Client: My target is a Colicin D C-terminal domain-containing protein from Pseudomonadota.

Target sequence: MGLAGGINLYAYAPNPILWTDPLGLSACGVNFNKSQIQKKFKHAEDFGISGSANKQNFEAFEQAMKNHIELPTTVNISGTYRWKQDVIHYFDPKTGLNVMADKSGNFISGWKLSERQIADLVELGNVF

Starting minibinder: QYKELTENQIIRIAALALYLADKGFSEKEIEEMIKKKLRKLGHHLKYAKEVLDAYLELARRAEQ

The predicted pose of the binder on its target:
């Protein structure tokens, strides 16, 4: 990506919101604790992982969520979960999928949001 | 009086715009939704261009 000649607003991210994770750095900073993956495995089908709660499928669920965070359409939205917990929402409008991490980067949960939950995220910055 | 629009709020409305585009809403309908959300959240309609620009960048990424 060249910066030669003239001002290139794209090169220094003139829209910082769309560049908050252009290199997938958020996925590198999210810790997918094994016990939390197991606790939240009930949501794995939303991410395309079918079958029993076992080591292979826990690893597949984790990888699917890492891939989700790195998608070019996944946006990082600083907000809240149930009004109480400060989180980053890794939301992909193409699929409706959302993955949440706390401000320390610890994975919390993820699932496909309902239309009501998408409206709440947009209007309030909050997922219930 | 009108509130300043934050970058967080811009991306949230732009994300909804991409969601609607994926469901087949027209560009005109999406622009009207953007204006409606700005009014509901107390923001000046002059910010519609910034939200639209953010939406178009997301749409461009979706084509990759």
């Amino acid at each position: 990506m060249g910066l030669a000649g003239g001002i290139n607003l794209y090169a220094y991210a003139p829209n910082p919101i769309l560049w908050t994770d252009p290199l997938g750095l958020s996925a590198c900073g999210v810790n997918f604790n094994k016990s939390q993956i197991q606790k939240k495995f009930k949501h794995a089908e939303d991410f395309g992982i079918s079958g029993s709660a076992n080591k292979q499928n826990f690893e597949a669920f984790e990888q699917a969520m890492k891939n989700h965070i790195e998608l070019p359409t996944t946006v990082n939205i600083s907000g809240t979960y149930r009004w109480k917990q400060d989180v980053i929402h890794y939301f992909d409008p193409k699929t409706g999928l959302n993955v949440m991490a706390d401000k320390s980067g610890n994975f919390i949960s993820g699932w496909k949001l309902s239309e009501r939950q998408i409206a709440d995220l947009v209007e309030l910055g909050n997922v219930f | 009086q009108y509130k300043e629009l934050t970058e967080n709020q811009i991306i949230r409305i732009a994300a909804l715009a991409l969601y609607l585009a994926d469901k087949g809403f027209s560009e005109k309908e999406i622009e009207e939704m953007i204006k409606k959300k700005l009014r509901k959240l107390g923001h000046h309609l002059k910010y519609a261009k910034e939200v639209l620009d953010a939406y178009l960048e997301l749409a461009r990424r979706a084509e990759q």

Where does the binder sit?

Consultant: Its three helices cover a hydrophobic patch including target Val75, Phe91, Pro93 and Val122, bordered by target Lys94, Glu115 and Glu123. All structures and binding effects here are predictions, not experimental findings.

Client: Compare p.Arg61His plus p.Gln64Ile with the starting binder: which should bind more tightly?

Consultant: The starting binder, by a wide predicted margin. Its Arg61 rests on target Pro72, which its Gln64 grazes. The variant cannot be placed reliably, and neither substitution can be blamed alone.

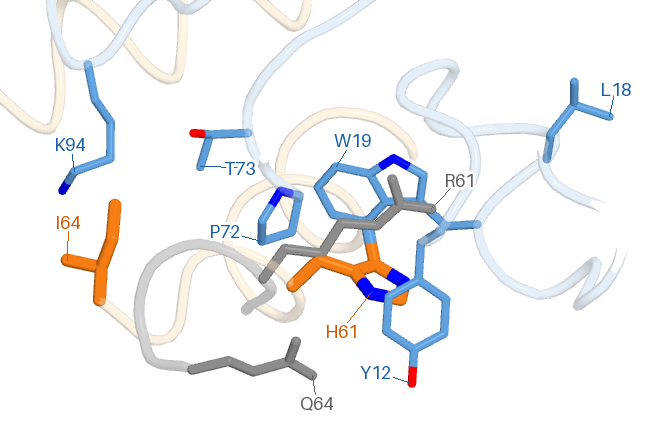
Binder p.Arg61His and p.Gln64Ile, old side chains gray and new orange, with target residues including Pro72, Thr73 and Lys94 in blue. Throughout, dashed lines are the polar contacts of just the one model drawn; the text counts only contacts that most of the models share.

Client: Would p.Leu18Met with p.Ala54Met hurt the binder's grip?

Consultant: Yes, predicted binding weakens greatly. Binder Leu18 touches target Thr73, Pro93 and Lys94; methionine keeps only Pro93. Binder position 54 trades target Leu18 for Ile7 and Tyr10 as the binder shifts, perhaps to accommodate the longer side chains.

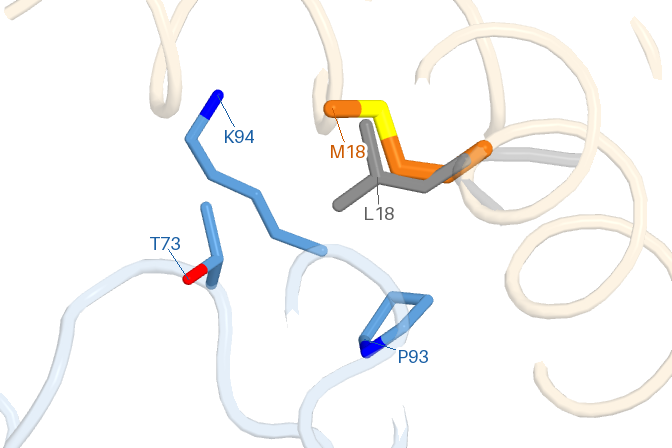
Binder p.Leu18Met with target Thr73, Pro93 and Lys94.

Client: Is it true that p.Ile10Lys with p.Asp22Met would leave binding unaffected?

Consultant: No, predicted binding rises, and both carry forward. Binder Met22 still lies against target Lys94, without aspartate's salt bridge, and binder position 10 now brushes target Tyr12. The binder repositions, pairing its Lys23 with target Glu115. Either substitution could be responsible.

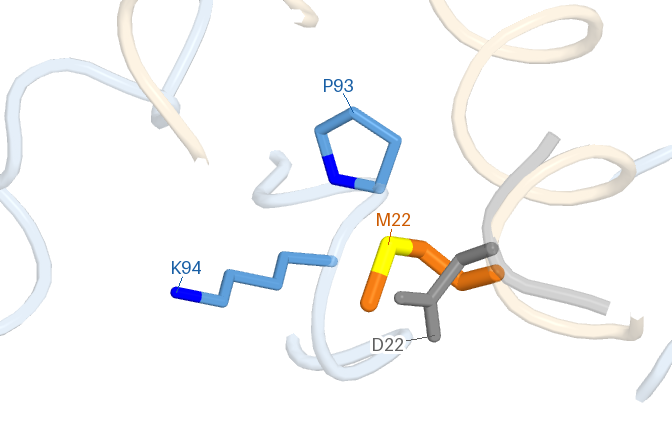
Binder p.Asp22Met with target Pro93 and Lys94.

Client: If p.Glu7Met and p.Ala54Trp were made, would binding suffer?

Consultant: Yes, severely, in the prediction. Binder position 7 has no stable contact either way. Binder Trp54 keeps target Trp19 and adds Pro16, but binder Arg12 loses its hydrogen bond to target Leu121. The added bulk may disturb the fit elsewhere.

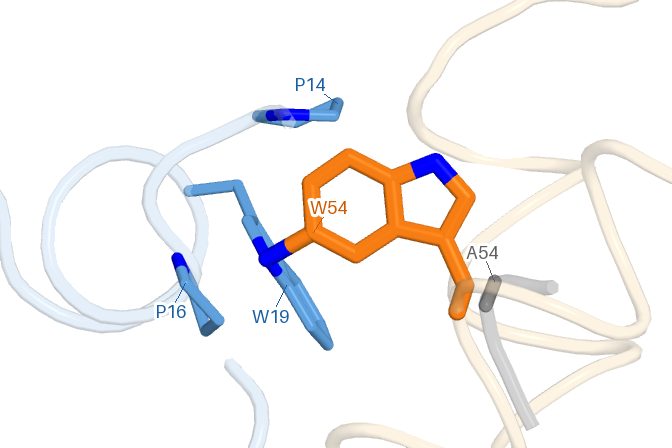
Binder p.Ala54Trp with target Pro14, Pro16 and Trp19.

Client: Which binds more tightly, p.Leu41Met or the best design so far?

Consultant: The variant is predicted to, so it is kept. Both side chains lean from the second helix onto target Glu123. Flexible methionine may fit more comfortably, though the contacts don't explain the gain.

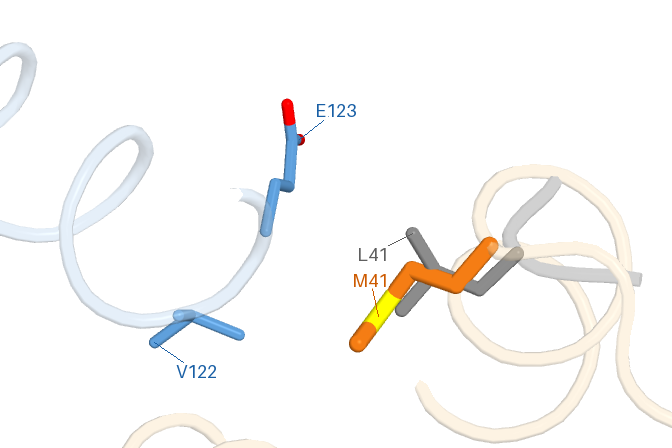
Binder p.Leu41Met with target Val122 and Glu123.

Client: Would p.Leu18Phe with p.Lys37Gln loosen the grip?

Consultant: No, modelled binding holds about steady, and neither is adopted. In a shifted pose, binder Phe18 keeps target Pro93 and adds Lys94. Binder position 37 exchanges a salt bridge with target Glu123 for contact with Val122. Gains and losses might cancel.

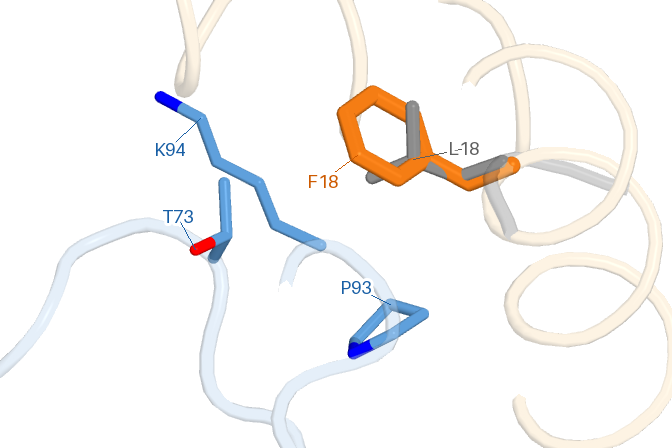
Binder p.Leu18Phe with target Thr73, Pro93 and Lys94, the old binder overlaid on the new pose.

Client: Would p.Ile13Phe with p.Arg61Gln leave binding unchanged?

Consultant: No, predicted binding drops sharply. Binder position 13 loses its faint touch on target Val122. Binder Gln61 stays against target Pro72 but lacks arginine's hydrogen bond to that backbone, possibly through shorter reach. This step doesn't separate their effects.

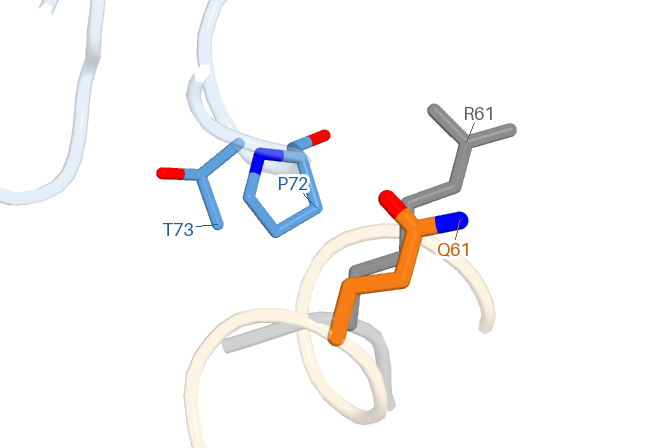
Binder p.Arg61Gln with target Pro72 and Thr73.

Client: If p.Arg12Trp were made, would binding suffer?

Consultant: Yes, predicted binding suffers badly. Binder Arg12 lies against target Ile77 and Val122 and hydrogen-bonds to the backbone of Leu121, Val122 and Glu123. Tryptophan yields no trustworthy placement, plausibly because its rigid ring cannot replace arginine's fan of hydrogen-bond donors.

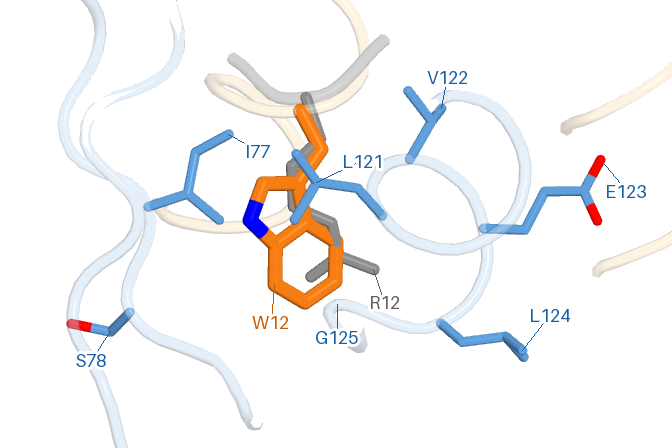
Binder p.Arg12Trp overlaid on the earlier pose, with target residues including Ile77, Leu121, Val122 and Glu123.

Client: Compare p.Ile11Met plus p.Arg61His with the best design so far: which holds tighter?

Consultant: The existing design, by far, as modelled. The binder moves, and its Met11 only skims target Val75, where branched isoleucine sits snugly. Binder His61 gives up target Pro72 and just grazes Thr73. Either loss could matter.

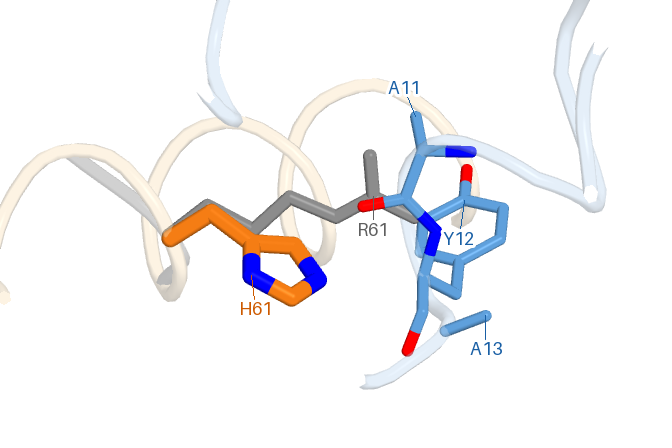
Binder p.Arg61His with target Ala11, Tyr12 and Ala13, the old binder overlaid on the new pose.

Client: Would p.Leu18Phe with p.Leu58Pro hurt the grip?

Consultant: Yes, predicted binding is far weaker. Binder Leu18 and Leu58 cover target Pro93 and Val75 respectively; the variant finds no dependable arrangement. Proline is the likelier cause, since it disrupts helices and Phe18 is tolerated alongside Gln37 in an earlier step.

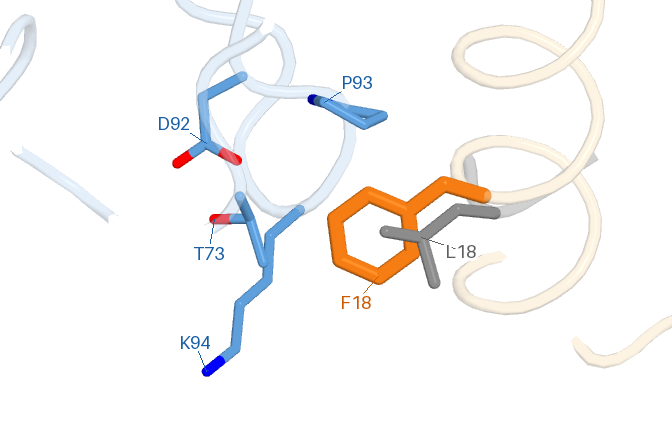
Binder p.Leu18Phe overlaid on the earlier pose, with target Thr73, Asp92, Pro93 and Lys94.

Client: Is binding unaffected by p.Asn8Phe?

Consultant: No, computed binding falls steeply. Binder Asn8 hydrogen-bonds to the backbone of target Ser78, which phenylalanine's side chain cannot do. The ring merely brushes target Thr20, the binder shifts, and its Arg12 loses bonds to target Leu121 and Glu123.

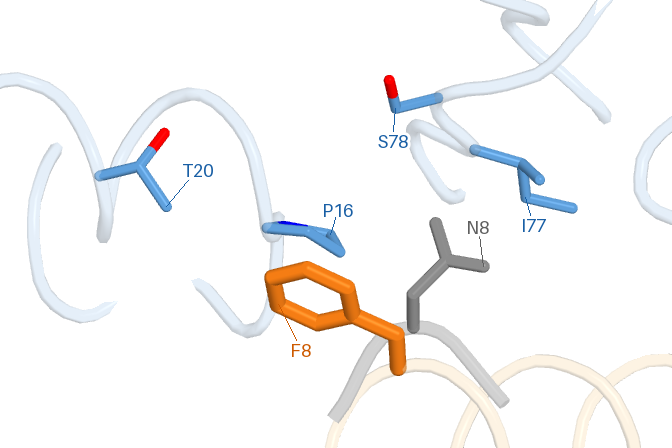
Binder p.Asn8Phe with target Pro16, Thr20, Ile77 and Ser78.

Client: With p.Leu58Arg, would binding suffer?

Consultant: Yes, heavily, by prediction. Binder Leu58 sits against target Val75, whereas the arginine variant has no reliable docking position. A charged group probably suits this hydrophobic spot poorly.

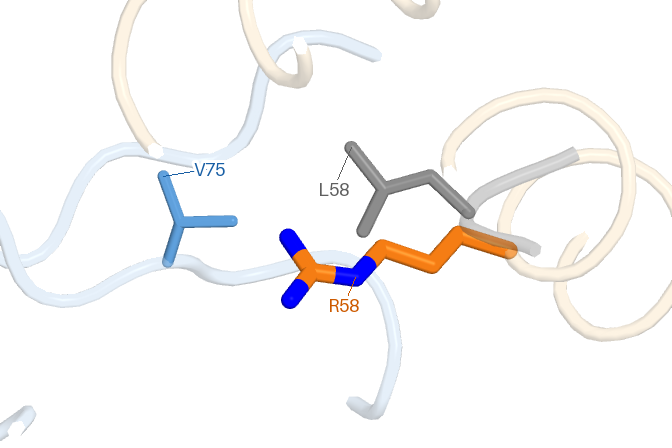
Binder p.Leu58Arg with target Val75.

Client: Which binds more tightly, p.Met41Arg or the best design so far?

Consultant: The existing design is predicted to be much tighter. Arginine replaces methionine's packing on target Glu123 with a salt bridge and a bond to its backbone. However, binder Lys40 loses packing there, and binder Arg12 loses its bond to target Leu121. Another positive charge may crowd these neighbours.

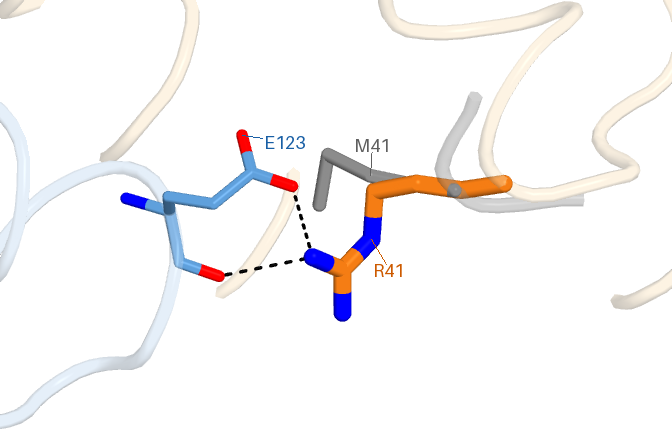
Binder p.Met41Arg with target Glu123, the old binder overlaid on the new pose.

Client: Would p.Ala17Gly with p.Lys37Gln weaken the grip?

Consultant: No, predicted binding improves, and both are kept. Binder position 17 has no lasting contact before or after. Binder Gln37 again trades the target Glu123 salt bridge for Val122. Binder Leu18 regains target Thr73, while binder Tyr19 leaves target Pro93. Glycine might let the helix settle differently, but neither substitution is tested alone.

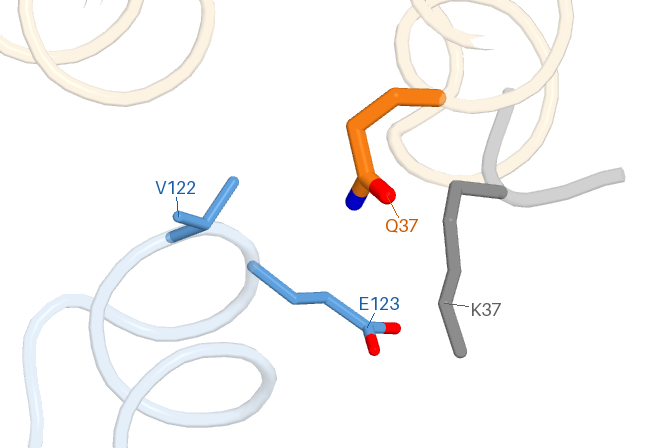
Binder p.Lys37Gln with target Val122 and Glu123.

Client: Is it true that p.Glu57Val would leave binding unaffected?

Consultant: Yes, essentially, in the model, so it isn't adopted. Binder Glu57 has no consistent target partner; valine meets target Trp19 as the pose changes. That extra hydrophobic contact brings no evident benefit.

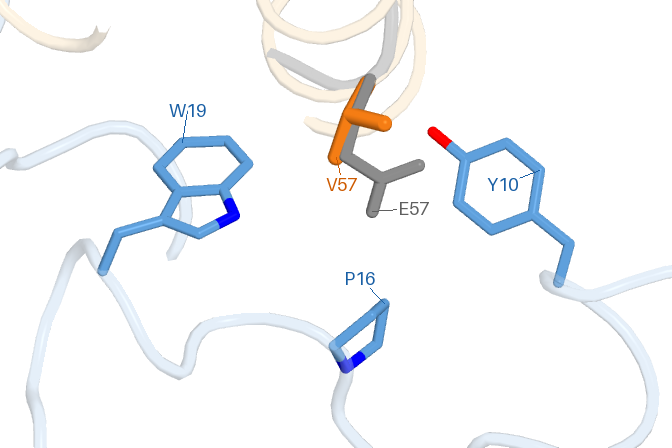
Binder p.Glu57Val with target Tyr10, Pro16 and Trp19, the old binder overlaid on the new pose.

Client: If p.Asn8Trp and p.Arg61Ile were made, would binding suffer?

Consultant: Yes, a large loss is predicted. Binder Trp8 meets target Pro22 and binder Ile61 stays on target Pro72, but the hydrogen bonds to target Ser78 and Pro72 disappear. The binder shifts, its Leu58 leaving target Val75. Packing seems a poor replacement for those bonds.

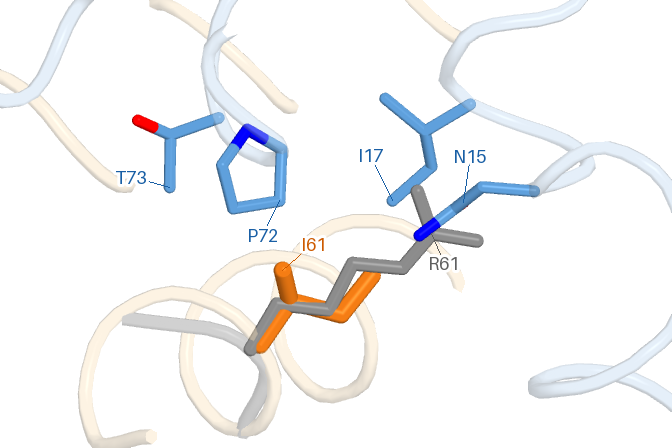
Binder p.Arg61Ile with target Asn15, Ile17, Pro72 and Thr73, the old binder overlaid on the new pose.

Client: Compare p.Leu18Lys with the best design so far: which binds more tightly?

Consultant: The existing design, with a large predicted advantage. Binder Leu18 spans target Thr73 and Pro93; lysine keeps only Pro93, and binder Ala62 loses packing against target Lys94. A positive charge near that lysine may be unwelcome.

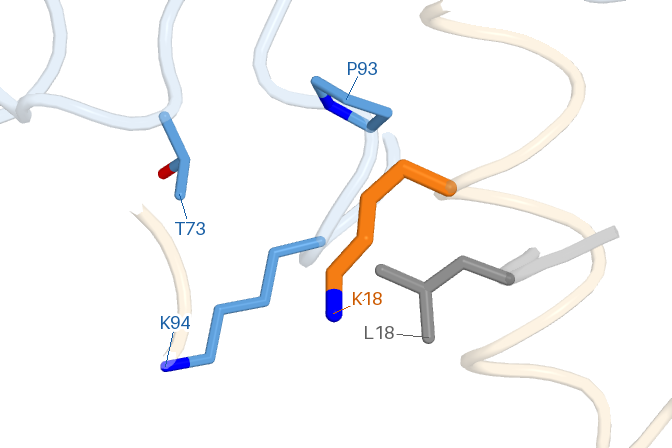
Binder p.Leu18Lys with target Thr73, Pro93 and Lys94.

Client: Which design is best overall?

Consultant: The one carrying p.Ile10Lys, p.Ala17Gly, p.Asp22Met, p.Lys37Gln and p.Leu41Met, predicted to bind far better than the start.

Its sequence: QYKELTENQKIRIAALGLYLAMKGFSEKEIEEMIKKQLRKMGHHLKYAKEVLDAYLELARRAEQ

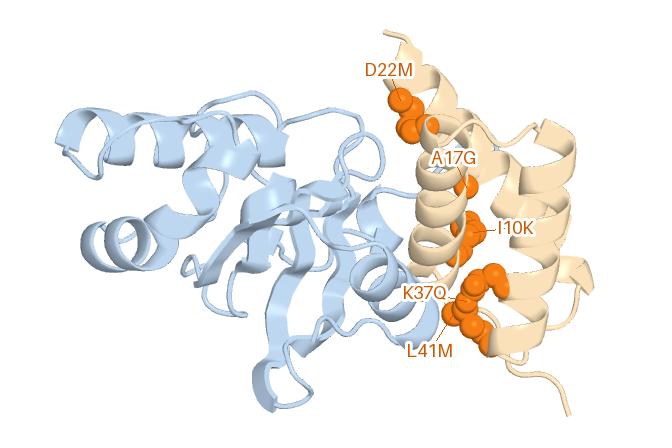
The final complex, target pale blue and binder pale orange, with side chains that differ from the start as orange spheres.

Client: What does this target want from a binder?

Consultant: The predictions favor polar side chains that bond to its backbone: binder Asn8 to target Ser78, binder Arg12 to target Leu121 through Glu123, and probably binder Arg61 to target Pro72, though that position never changes alone.

Around these, they favor aliphatic packing: binder Ile11 and Leu58 on target Val75, binder Leu18 on target Thr73 and Pro93, and binder Met41 on target Glu123. Binder Met22 on target Lys94 and binder Gln37 on target Val122 come from favorable pairs, so their individual value is uncertain. Binder Ala15, Leu16 and Tyr19 add packing, and binder Lys23 and Lys40 form salt bridges with target Glu115 and Glu123, all untested by substitution.

The predictions argue against aromatic rings at binder positions 8 and 12, positive charge at 18, 41 and 58, and probably proline at 58. A new contact or salt bridge appears to be a poor trade when it costs one of the hydrogen bonds to the target's backbone.